The surface covered by this nanobody, on an HK97 gp10 family phage protein from Actinorugispora endophytica, consisted of strands rich in aromatic and aliphatic side chains, bordered by helices and loops. Every structure and every gain, loss or lack of change described here was computed rather than measured.

Target sequence: MQEIGISLASASPDEWKKVHFQCDALVDTANVKFGVVRPGDSRDRTRPSMDVSKKMRELRNGMYSQGKGTWLTDHHIATRPGKYSIDYGTEPDFTIPPVAGSRKLDLQYFPRDDEHIPDWLRRKLQEEKNE

Starting nanobody: QVQLVETGGGSVQAGDSLTLSCAASERIGYNYIIGWYRQVPGKEREPVAALNLLLGLPNYADSVEGRFTISRDNAKNTMYLRMSSLKPEDTAVYYCAAAKPSPYGPDKYYWGQGTQVTVSS

Backbone model:
């Protein structure tokens, strides 16, 4: 998989103190949050390029591990100077709730053994059965 | 399981430029942070430059900001460190590194064997 960079609204080193990128995704939906904290603590929200959803689907496919699924949350933080973190969070934070069945569909594409289904995902799957 | 191999080290004069290369044995995806570290004998290895591959966003140690540039060539699966305006203080063994955070286990870190850069006055 080729790395394809994300276009930033402001990429100048003098214009950012911290960059936050978060993707919450299932096989049929994605929510992206992207923010820049500038010197002086002002904050911008910006929309990533439309290619981000394609890149995130490719990454989710490539990171599938048999019986362990793939990530549901991908969080990148860059902090000047010289610091990065990448975290695969536990529970996604969808601004617009996924349609019923989306989590079940995601498990059909990216299966998990029972021991790799976290409690929060198990709860959401049960809620969808009751709806 | 990823092997990293540095090339391009050598001896140069102060003010010169030098480009280091780091070839990876396997494809490096968006889930990696790649970078360069350096070590002077008797001191701890220190970070020089890093690149978050998803964001395409380089980040540098203050001591090299404005002089060094990290980049990559996805087609060749190779990372570069272009070093300009070299100083004797830049003399060190340079290591390339890749960090692969994991959603389901410990993070994995891969290091090259190192390449010597010597900058004479």

Residues are numbered sequentially along each chain, not by an antibody scheme. At the start, the binder's CDR2 lay across target Trp16, Phe21, His76 and Tyr84. CDR1 met the helix carrying target Leu59, and CDR3 reached target Ile86, Tyr88 and Lys68. Each mutant was built on, and compared with, the best design so far, called the working design.

## Mutant 1

The Y30D, L57Y, Y104Q mutant, modelled with the target, was seemingly a weaker binder. Binder Tyr30 had rested against target Ile4, Lys55 and Leu59, Leu57 against target Leu8, Trp16 and Val19, and Tyr104 against target Lys68. The mutant could not be placed reliably, and no single swap could be blamed.

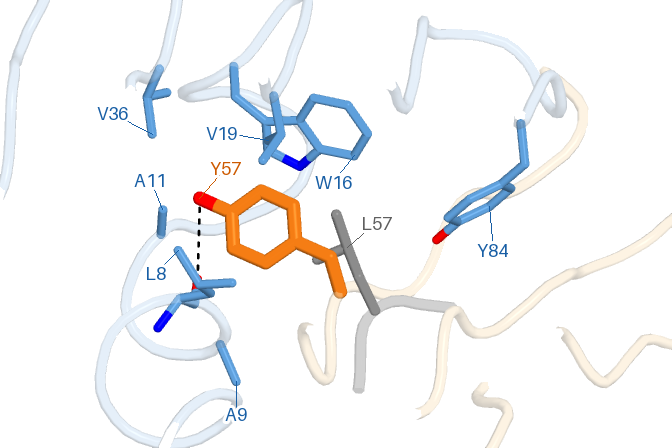
L57Y beside target Leu8, Trp16, Val19 and Tyr84, with the old side chain gray, the new one orange and target residues blue. Each close-up shows one of several predicted models, with close polar atoms joined by dashes; the description keeps to bonds found in a majority of the models.

## Mutant 2

Together, R27H, L54I, N59V and Y104Q were predicted to leave the nanobody a poorer binder. In CDR2, Asn59 had hydrogen-bonded to the backbone of target Thr79 and Gly82, which a valine side chain cannot do. That may have contributed, but the swaps came together and yielded no dependable complex.

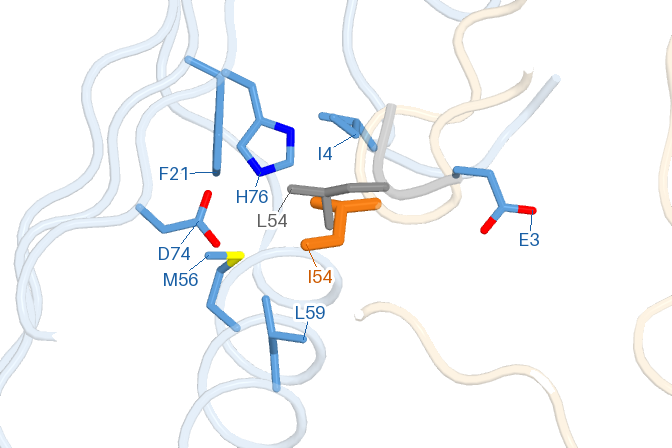
L54I among target Ile4, Phe21, Met56 and His76.

## Mutant 3

With L54V, predicted affinity was about the same as that of the working design. The shorter CDR2 side chain still touched target Phe21 and His76 and picked up Ile4, while losing target Met56 and Ile6, including a backbone hydrogen bond to the latter. The remaining nonpolar contact apparently sufficed, but the swap was not kept.

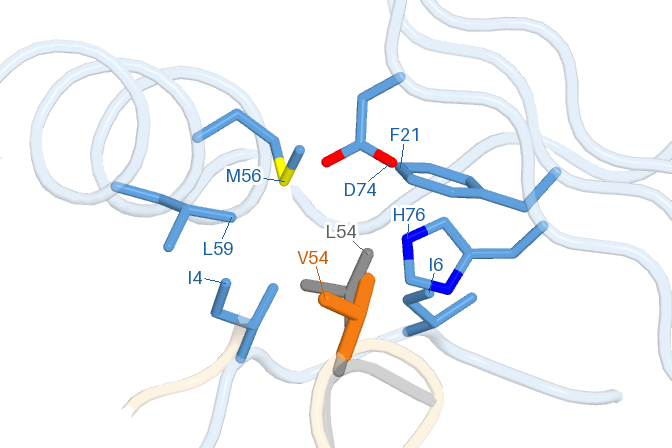
L54V with target Ile4, Ile6, Phe21, Met56 and His76.

## Mutant 4

On this prediction, N52S would make binding stronger. In CDR2, Asn52 had leaned on target Tyr84 and hydrogen-bonded to target His76. Serine kept only the Tyr84 contact in this model, and binder Asn59 lost its backbone hydrogen bond to that tyrosine. A smaller polar residue may fit more easily here, though the contacts did not explain the gain. This mutant became the working design.

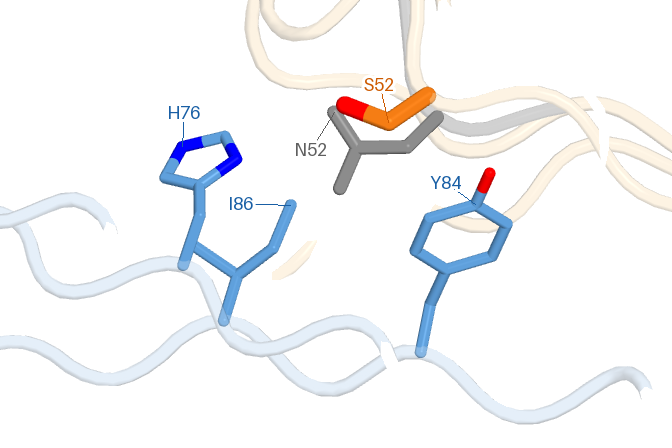
N52S near target His76, Tyr84 and Ile86.

## Mutant 5

Modelled in the complex, the A50S mutant seemed no different as a binder. Alanine and serine at this CDR2 position both lay against target Tyr84, and the added hydroxyl found no hydrogen-bonding partner on the target. The working design kept alanine.

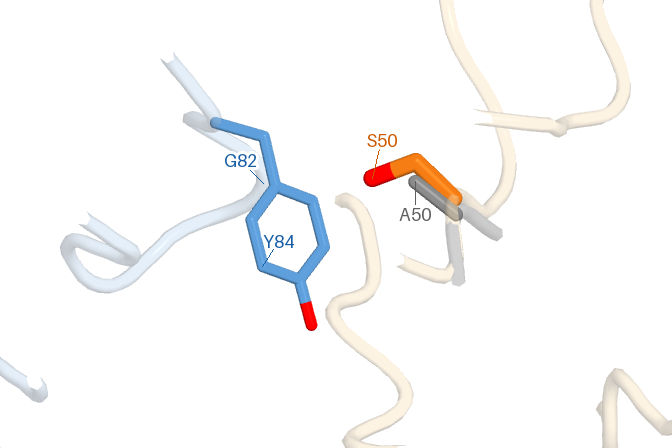
A50S next to target Gly82 and Tyr84.

## Mutant 6

N31W was predicted to leave binding essentially unchanged. In CDR1, Asn31 had touched target Leu59 and Met63, whereas tryptophan touched only Leu59. Its neighbour, binder Tyr30, gained contact with target Leu59 and a hydrogen bond to the backbone of target Lys55. Gains and losses may have cancelled, and the swap was set aside.

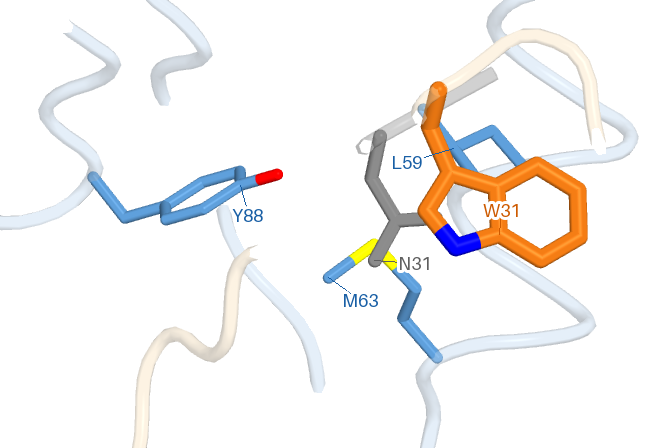
N31W alongside target Leu59, Met63 and Tyr88.

## Mutant 7

The computed affinity of the Y30F, L55F, P101L, Y109L mutant was far lower than that of the working design. Binder Leu55 had nestled among target Phe21, His76 and Tyr84, and binder Pro101 against target Ile86, so larger residues may have crowded the strands. Binder Tyr30 also lost its hydroxyl, while Tyr109 had made no lasting contact. Without a trustworthy structure, the cause remained open.

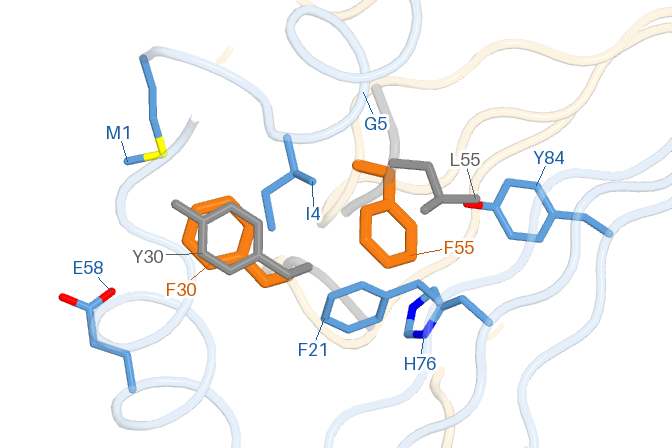
L55F and Y30F with target Met1, Ile4, Phe21, His76 and Tyr84.

## Mutant 8

By itself, P101L would weaken binding, according to the prediction. No reliable binding arrangement emerged, but leucine was plausibly too bulky for the place that this CDR3 proline occupied against target Ile86. The drop was smaller than in mutant 7, suggesting that the other swaps there had added to the damage.

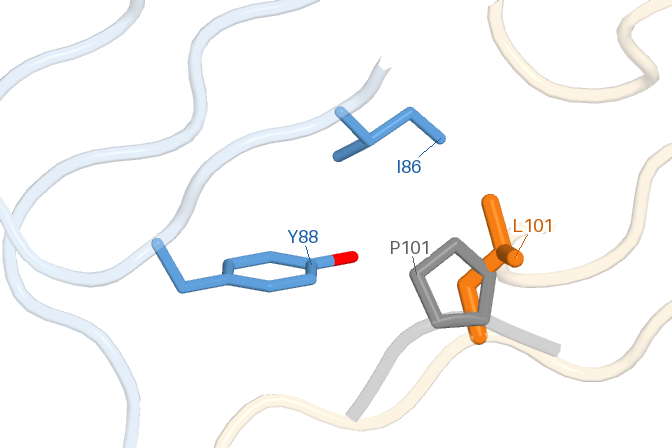
P101L facing target Ile86 and Tyr88.

## Mutant 9

The Y30R, I33V, L55F, Y104R mutant appeared, when modelled, to be a much weaker binder, and its position on the target was uncertain. In the working design, Tyr30 lay against target Lys55 and Tyr104 against target Lys68, so the arginines may have met charge repulsion. Shortening binder Ile33 could also have loosened its fit against target Tyr84 and Ile86.

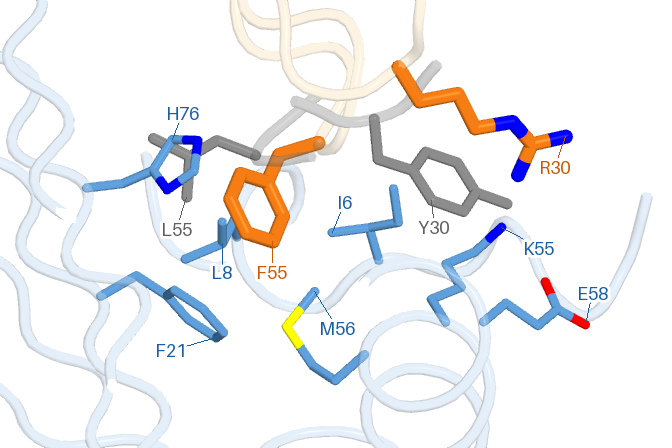
L55F and Y30R amid target Ile6, Phe21, Lys55, Glu58 and His76.

## Mutant 10

Y30D, L57G and Y104D were predicted to make the nanobody a far poorer binder. Glycine removed the side chain that had covered target Trp16 and Val19, and the aspartates replaced interface rings with short, charged groups that are costly to bury. Lost nonpolar contact was a likely cause, although no credible complex was available to confirm it.

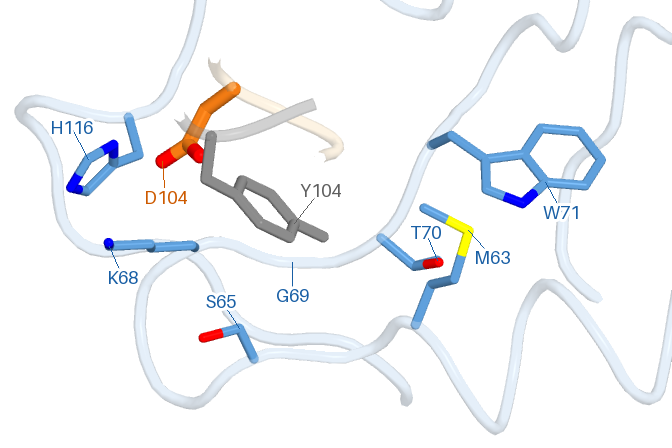
Y104D by target Met63, Ser65, Lys68 and Gly69.

## Mutant 11

For Y30K, P58I, P101I and P103Y combined, expected affinity was much lower. Binder Pro103 had sat against target Met63 and Tyr88, while binder Pro58 only grazed target Trp16 and Tyr84. Replacing three prolines with larger residues may have both loosened the loops and crowded the interface, but the binding geometry was unresolved and the part played by Y30K unknown.

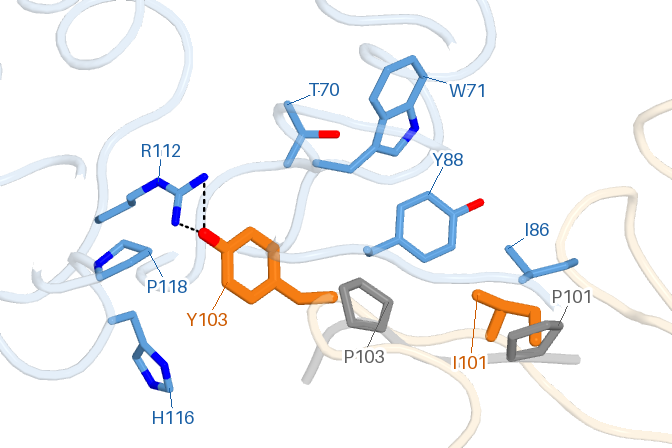
P103Y and P101I with target Trp71, Ile86 and Tyr88.

## Mutant 12

On this prediction, Y104D alone would make binding weaker. In CDR3, Tyr104 had lain along target Ser65 and Lys68 and hydrogen-bonded to the backbone of target Met63 and Gly69. Aspartate exchanged all of this for a salt bridge to Lys68. The ion pair apparently did not repay the loss of the ring, and tyrosine stayed.

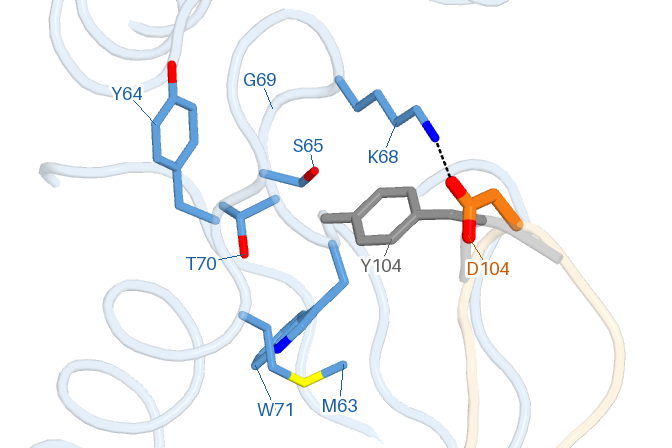
Y104D and target Met63, Ser65, Lys68, Gly69 and Trp71.

## Mutant 13

The A50S, P101S, Y104F, K108I mutant, modelled with the target, was seemingly a stronger binder. Binder Ser101 touched target Tyr88 as well as Ile86, hinting that leucine's trouble there had been bulk more than the loss of proline. Binder Phe104 gave up tyrosine's hydrogen bonds but kept a ring against target Ser65, Lys68 and Gly69. A50S had been neutral alone, and binder position 108 made no persistent contact before or after. Credit could not be apportioned, and all four swaps entered the working design.

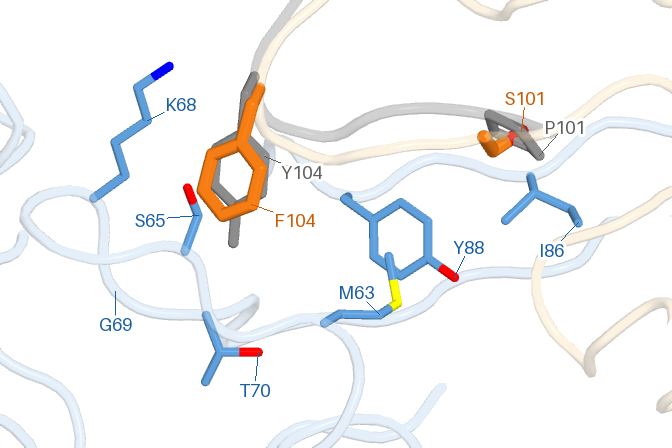
Y104F and P101S with target Ser65, Lys68, Gly69, Ile86 and Tyr88.

## Mutant 14

I28L, A99I and G105H were predicted to leave the nanobody a better binder. None of these CDR1 and CDR3 positions consistently touched the target, before or after. Elsewhere, binder Leu54 gained contact with target Lys55, and framework Arg72 regained a salt bridge to target Glu3 that the starting design had made. The effect may have been indirect, through loop shape. All three swaps were carried forward.

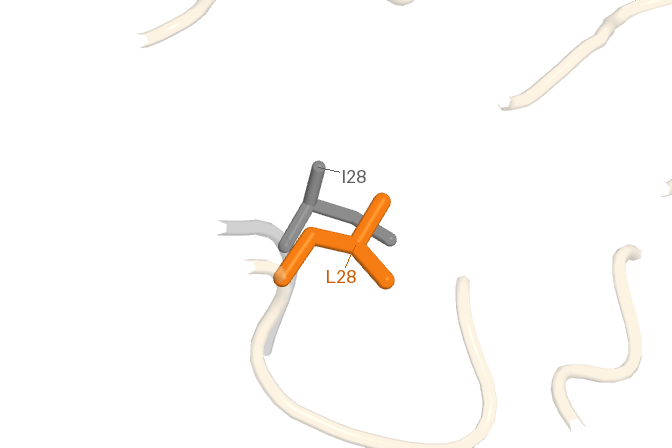
I28L, with no target residue near enough to be drawn.

## Mutant 15

With L55F, S102G and F104Y, predicted affinity was lower than that of the working design. Binder Phe55 kept target Phe21 and His76 and reached Ile4 and Phe34, but lost leucine's contact with target Tyr84 and its backbone hydrogen bond to target Gly5. The salt bridge from binder Arg72 also disappeared. Binder Tyr104 hydrogen-bonded to the backbone of target Lys68 but left Ser65, and Gly102, like serine, only brushed the target. A displaced CDR2 was one possible cause, though L55F was never tested alone. The swaps were discarded.

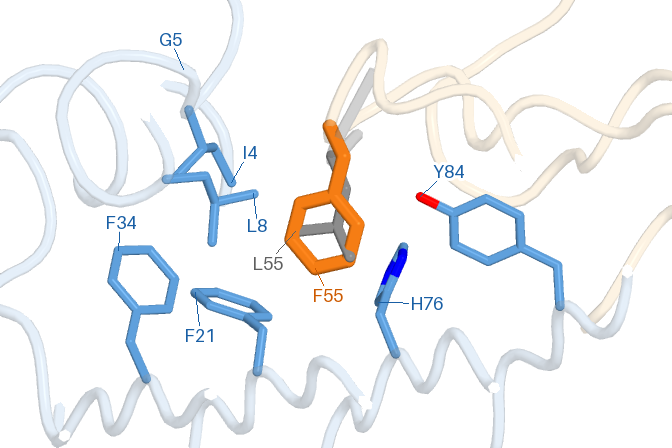
L55F among target Ile4, Gly5, Phe21, Phe34, His76 and Tyr84.

## The final design and the target's preferences

Mutant 14 was the best overall and was predicted to bind far better than the start. It carried I28L, A50S, N52S, A99I, P101S, Y104F, G105H and K108I.

Final nanobody: QVQLVETGGGSVQAGDSLTLSCAASERLGYNYIIGWYRQVPGKEREPVASLSLLLGLPNYADSVEGRFTISRDNAKNTMYLRMSSLKPEDTAVYYCAAIKSSPFHPDIYYWGQGTQVTVSS

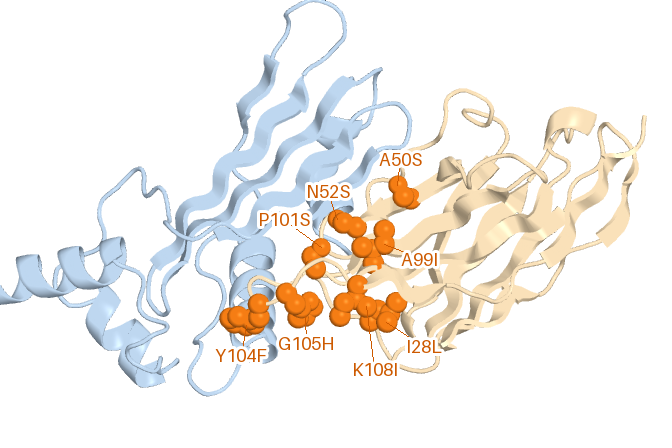
The whole final complex, with the target pale blue, the binder pale orange and side chains that differ from the start as orange spheres.

In the final, confidently modelled interface, binder Leu54, Leu55 and Leu57 covered target Trp16, Val19, Phe21 and His76, with backbone hydrogen bonds to target Ile4, Gly5 and Tyr84. Binder Ile33 lay on target Tyr84 and Ile86, Asn59 bonded to the backbone around target Gly82, and Ser52 now hydrogen-bonded to target His76. Framework Glu65 and Arg72 added salt bridges to target Arg80 and Glu3, respectively.

On the binder, the predictions favored aliphatic side chains at 54, 55 and 57, with valine tolerated at 54, and small residues at 50, 52 and 101. They also favored an aromatic ring at 104 and keeping Tyr30, Ile33, Asn59 and Pro103, although these four, like Leu55 and Leu57, were changed only in combinations. The clearest things to avoid were leucine at 101 and trading the ring at 104 for a salt bridge. Less certainly, every mutant with a charge at 30 or phenylalanine at 55 was also predicted to bind more weakly.